Nanobody variants against a Parcubacteria PPC domain-containing protein

The nanobody covers a mixed surface on its target, a PPC domain-containing protein from the Parcubacteria group. A helix presents largely hydrophobic side chains, and the strands beside it offer aromatic rings, charged groups and exposed backbone. All structures and outcomes here are computed predictions, judged at the interface, and none is measured.

Target sequence: MKSFPLSRGEWLVRLDEGEEAVAALMLFVRTKRLRGATFYGQGSLKNPVLAYYDLKKKRYLERQFHGLYEAVGMTGNLAMLGGAPALHCHLVIGDRSLKTHAGHLVRGAAGGTLEVVLRTTRPLRRARDAQTGLNVIL

Starting binder sequence: EVQLVESGGGLVQPGGSLTLSCAASGFISAQLILAWYRQAPGKKRELVAGITFLGNANYMDSVKGRFTISRDNAKNSVYLQMNSLRAEDTAVYYCAAKYLLAPEFDYWGQGTLVTVSS

The predicted pose of the binder on its target:
Amino acid sequence: MKSFPLSRGEWLVRLDEGEEAVAALMLFVRTKRLRGATFYGQGSLKNPVLAYYDLKKKRYLERQFHGLYEAVGMTGNLAMLGGAPALHCHLVIGDRSLKTHAGHLVRGAAGGTLEVVLRTTRPLRRARDAQTGLNVIL
Amino acid sequence: EVQLVESGGGLVQPGGSLTLSCAASGFISAQLILAWYRQAPGKKRELVAGITFLGNANYMDSVKGRFTISRDNAKNSVYLQMNSLRAEDTAVYYCAAKYLLAPEFDYWGQGTLVTVSS
């Protein structure tokens, strides 16, 4: 993983082949001691796991994808949950036929590269919302 | 799915020590909180300790200073070091996991019995 300053509080984070995207971004957040951010990226992912939050059951439904996919769009934010950093990341993937799947990114390794622009915000916080069961931005 | 397997439970004298281990497998993510719960007979299951991917730990008041949660992300494992054990620590201990954004712990181990008795 390499990072390149773009402007004050903004970096391009490049993930190399085999680096797990959520873990790499969490380590970057720790290194920079960030308490709030937005990010977006593109590239490729190997063997991604995506999820859908079932509001009725209040749980995630996970699906494993096998092989290499285009990371067509990755978006997310960083907020603090109970004093700990929490990433919320969604992803659109494309297969070799250019068909798409989308959802919450659980995990995925960079296929060739993954390029993430991350910009700091004011500190953000999450807490549990009783109606949805989710930890929402406050 | 995330699967969790506990080990290390047993019989121990008051004031003794025990280390619980939990191996996680399946869809492991840096977004998972790992935790230990316990349930004594006739009581509700209670959170003992939790730990994030980055090592942020929390403890219930009655175990602070006696118990230590730790996490090995390379092995996808979580540990509970239990020192200065008391009779009231007797319970079935459960490893649990949840996504940071999720409301509840959705993944549970089978449990391991800890008995603190003379």

Numbering is sequential along each chain, not an antibody scheme. Each variant is built on the best design so far, called the reference, and compared with it.

According to the prediction, the Q31M variant, altered in CDR1, binds far worse than the starting reference. The glutamine rests against target V22 and hydrogen-bonds to target H104 and the backbone of L105. Methionine has similar reach but lacks the amide, which may explain the loss. The variant cannot be placed reliably, so its contacts are unknown.

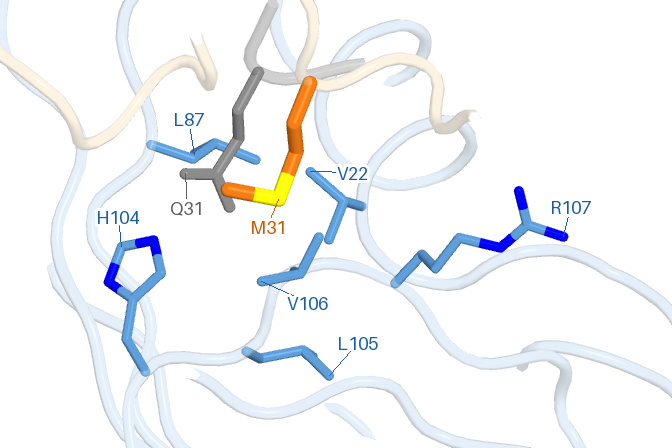
Q31M overlaid on the reference pose near target V22, H104 and L105, with the old side chain gray, the new one orange and target residues blue. The close-ups each come from a single predicted structure, whose polar contacts are dashed; the text counts only contacts that most of the models share.

Computationally, the binder carrying L100D in CDR3 compares very unfavorably with the reference. The leucine lies against target L81 and A86, and its backbone bonds to target N135. No dependable pose emerges for the aspartate variant, but a charge is probably costly on this nonpolar patch.

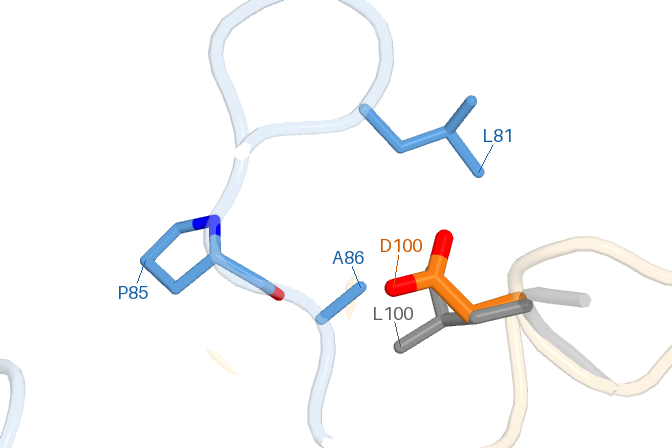
L100D overlaid on the reference pose beside target L81, P85 and A86.

The predicted affinity of the CDR2 variant L54H comes out far behind the reference. L54 fits among target M26, R30 and P85, with a backbone hydrogen bond to R30. A rigid, polar imidazole may suit this site poorly, although the variant's placement is too uncertain to show it.

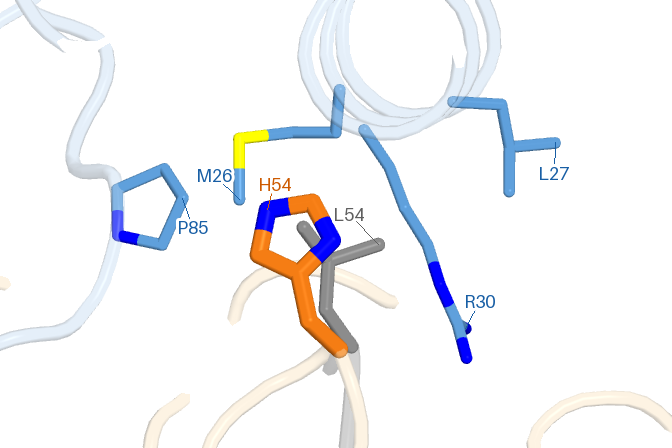
L54H overlaid on the reference pose among target M26, R30 and P85.

Together, A102V and D106Q in CDR3 leave the modelled hold on the target tighter. Alanine touches only target Y60, whereas valine also reaches Y53. The aspartate grazes target R59, while glutamine settles against it and bonds to the backbone of Y60. Nearby, binder P103 gains contact with target L134 and N135, and binder L101 loses a hydrogen bond to N135. Either mutation could be responsible, and both enter the reference.

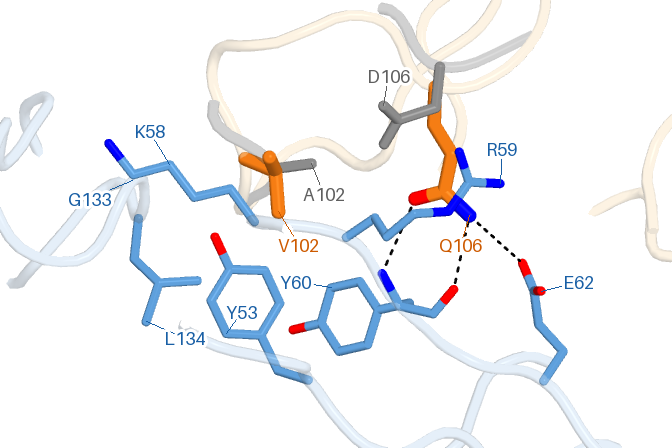
A102V and D106Q with target Y53, R59, Y60 and E62.

With E104D in CDR3, the binder is expected to bind about the same. The glutamate forms a salt bridge with target R128, but the shorter aspartate only brushes target K58 and R128. Binder P103 also loses contact with target N135. The salt bridge apparently adds little, perhaps because water competes for both charges. The reference keeps E104.

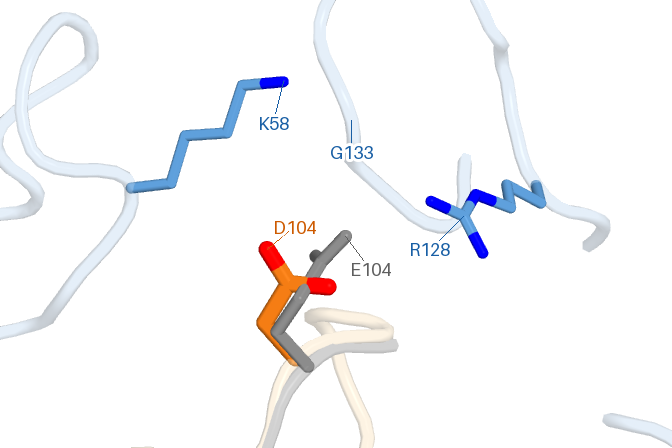
E104D with target K58, R128 and G133.

The prediction has the CDR1 variant L32F binding better than the reference. Leucine makes no lasting contact, while the larger ring reaches target V106. The loop's other contacts shift too: binder F27 and S29 trade packing on target Q64 and V106, respectively, for R107, and binder Q31 meets target V106. The gain may come from the ring or from this resettling. F32 is carried forward.

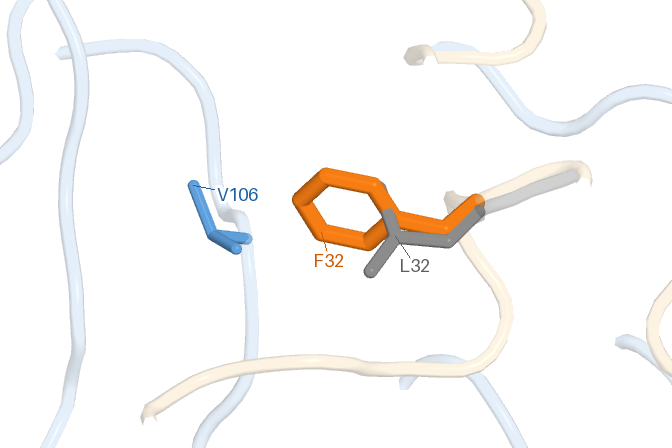
L32F beside target V106.

Q31M, now made alongside F32, compares very unfavorably with the reference in computed binding. This time a pose is available: methionine lies against target V22, L87 and H104, but the hydrogen bonds to H104 and the L105 backbone are gone. Binder F32 also leaves target V106. Nonpolar contact seems a poor substitute for the amide's bonds.

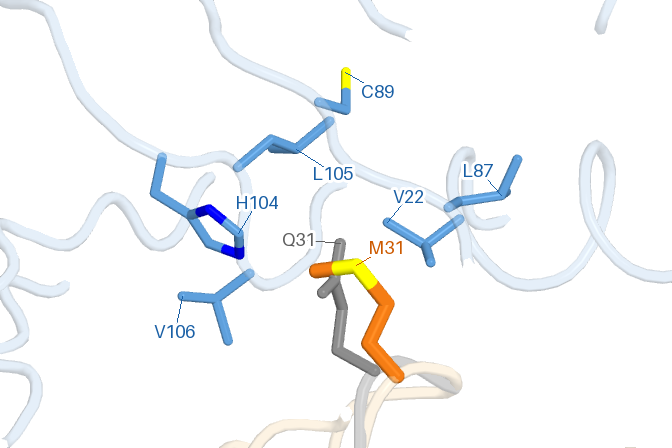
Q31M among target V22, L87, H104 and L105.

Pairing F53Y in CDR2 with Q106D in CDR3 puts predicted affinity behind the reference. F53 covers A23 and M26 on the target helix, and tyrosine retains only A23. D106 still touches target R59 but lacks the glutamine's hydrogen bonds to target E62 and the Y60 backbone. A hydroxyl on a hydrophobic patch and a carboxylate near a glutamate are both plausible costs, which this variant cannot separate.

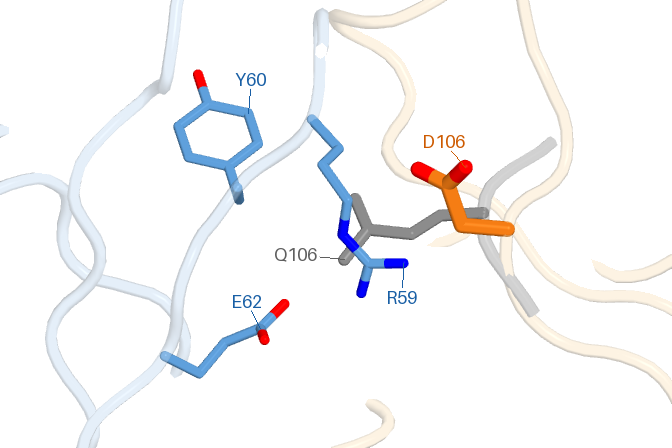
Q106D with target R59, Y60 and E62.

Y99L in CDR3 leaves the modelled hold much looser. The tyrosine spans target Y60, E62 and V106 and hydrogen-bonds to E62. Leucine reaches only Y60, and binder Q106 loses its own bond to E62. New contacts elsewhere, from binder G26 to target R107 and binder L101 to target H104, do not compensate. The broad ring and its hydroxyl probably both matter.

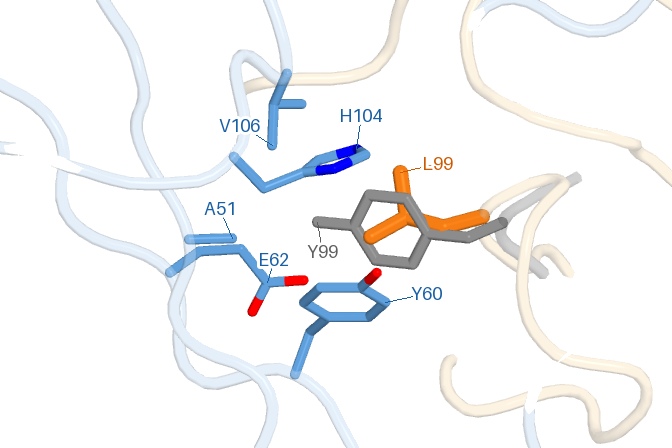
Y99L with target Y60, E62 and V106.

With S29F in CDR1, the binder is expected to bind far worse. The serine bonds to the backbone of target V106 and sits against target R107. Phenylalanine cannot make that bond and may be too bulky for so close an approach, though there is no trustworthy pose to confirm this.

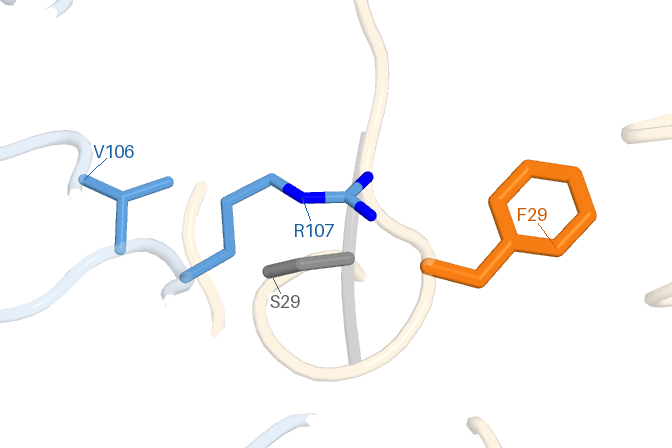
S29F overlaid on the reference pose beside target V106 and R107.

According to the prediction, the CDR3 variant P103T binds better than the reference. Proline rests on target R128, L134 and N135. Threonine contacts R128, G133 and L134, and bonds to the G133 backbone through both its side chain and its own backbone. Proline has neither a hydroxyl nor a backbone NH, so the added bonding is a likely explanation. In CDR1, Q31 gains a bond to the target V106 backbone, while F32 loses contact with that residue. T103 joins the reference.

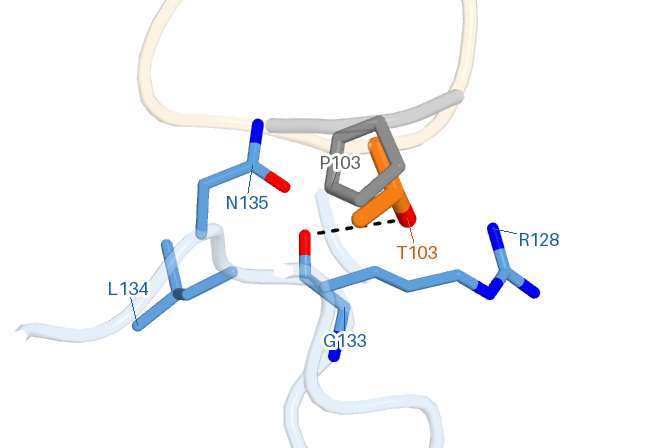
P103T with target R128, G133, L134 and N135.

Computationally, the binder carrying L101I in CDR3 binds comparably to the reference. Both isomers touch target H88 and R126 and keep the backbone pairing with target N135. Isoleucine adds target Y60 and H104, while binder Q31 loses target V22. The extra contacts bring no clear net benefit, and L101 stays.

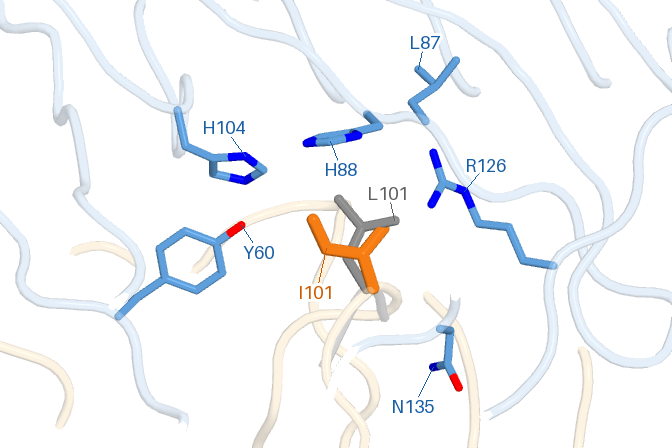
L101I among target Y60, H88, H104, R126 and N135.

The predicted affinity of the T103H variant comes out about even with the reference. Histidine preserves the packing and the backbone pairing with target G133, also touches target D129, and exchanges threonine's side-chain bond for bonds to the backbones of D129 and L134. The shared backbone pairing may therefore count for more than the choice between these polar side chains. T103 stays.

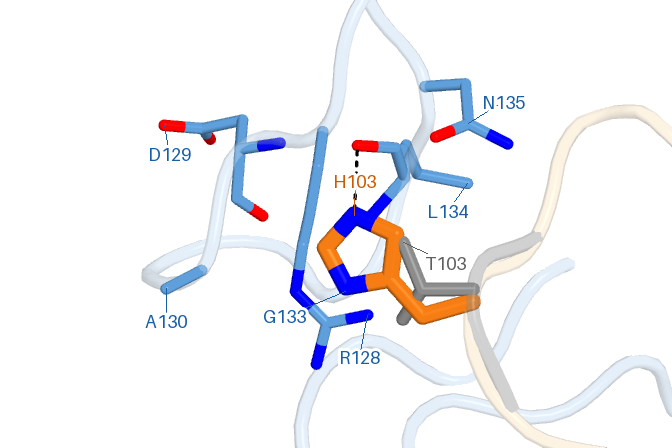
T103H with target R128, D129, G133 and L134.

F53N and L54D together in CDR2 leave the computed hold looser. Asparagine gives up the ring's packing on target A23, M26 and L27, and the residue instead hydrogen-bonds to target R30 and the P85 backbone. Aspartate keeps P85 but loses M26 and R30. Binder I28 and S29 also lose their hydrogen bonds to the target. The helix appears to prefer hydrophobic cover, though neither mutation can be blamed alone.

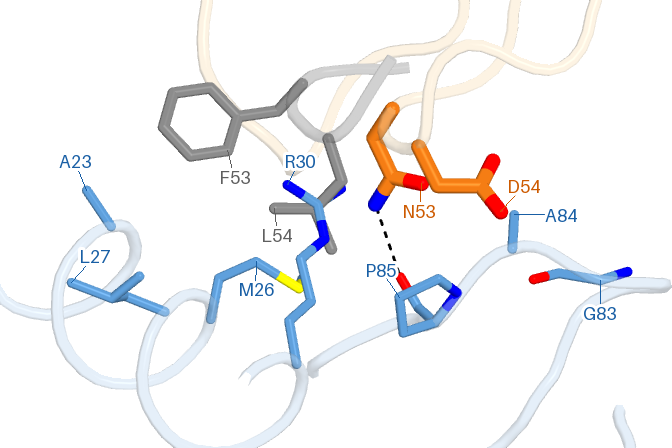
F53N and L54D with target A23, M26, L27, R30 and P85.

With Q31F in place, the binder is expected to bind far worse. The ring lies against target V22, L105 and V106, but the glutamine's hydrogen bonds to target H104 and the backbones of L105 and V106 vanish. As with methionine, the missing amide is the likely cause.

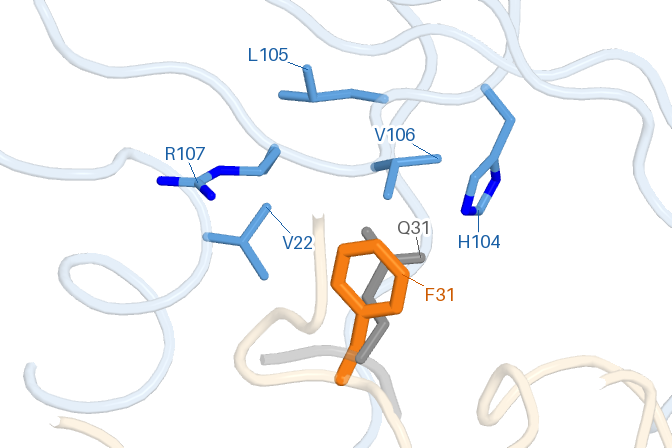
Q31F among target V22, H104, L105 and V106.

According to the prediction, the CDR3 reversion V102A binds worse than the reference. Alanine keeps target Y60 and gains a backbone bond to target N135, but no longer reaches target Y53. Some CDR1 contacts also disappear. This variant isolates a contribution from valine, probably because its branched side chain meets both tyrosines.

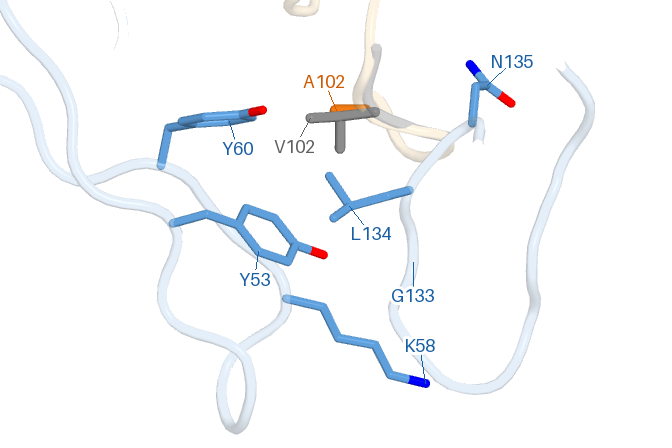
V102A with target Y53, Y60 and N135.

Computationally, the binder carrying Y99W and T103G in CDR3 compares very unfavorably with the reference. Tryptophan still covers target Y60, E62 and V106 and adds H104, but lacks the hydrogen bond to E62. Glycine keeps the backbone pairing with target G133, yet gives up threonine's side-chain bond and its packing on R128, G133 and L134. Either loss, or both, could explain the drop.

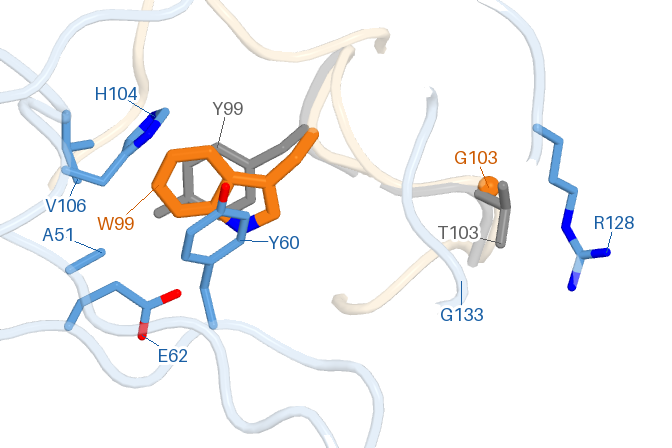
Y99W and T103G with target Y60, E62, H104, V106, R128 and G133.

The best design overall carries L32F, A102V, P103T and D106Q, and is predicted to bind far better than the start, with a confidently modelled interface.

Final binder sequence: EVQLVESGGGLVQPGGSLTLSCAASGFISAQFILAWYRQAPGKKRELVAGITFLGNANYMDSVKGRFTISRDNAKNSVYLQMNSLRAEDTAVYYCAAKYLLVTEFQYWGQGTLVTVSS

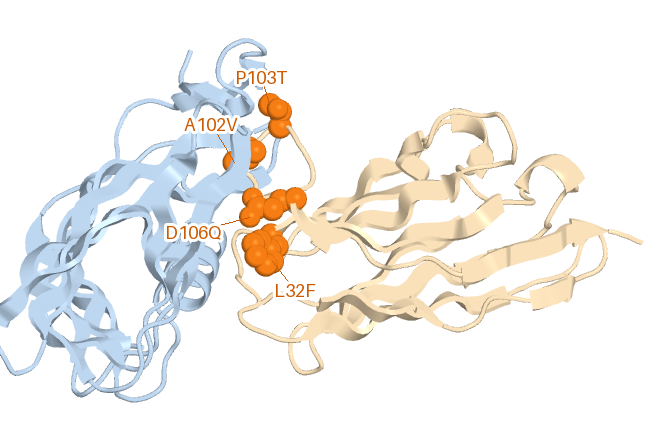
The final complex, with the target pale blue, the binder pale orange and the side chains that differ from the start as orange spheres.

The predictions favor a binder that combines hydrogen bonds to this target's exposed backbone with nonpolar cover for its hydrophobic patches. In CDR1, that means glutamine at 31 for target H104, L105 and V106, a small polar serine at 29, and phenylalanine at 32, whose benefit the final contacts do not explain. In CDR2, hydrophobic residues at 53 and 54 are favored over the target helix.

In CDR3, the predictions favor tyrosine at 99 bonding to target E62, leucine at 100, and valine at 102 against target Y53 and Y60. Binder position 103 does best with threonine or histidine, each offering a backbone NH and a polar side chain. Leucine or isoleucine serves at 101, and either acid at 104. Glutamine at 106 appears preferable to aspartate, though it is never tested alone. The changes to avoid are hydrophobic replacements at 31, bulk at 29, loss of the tyrosine at 99, and polar or charged residues in place of the leucines at 54 and 100.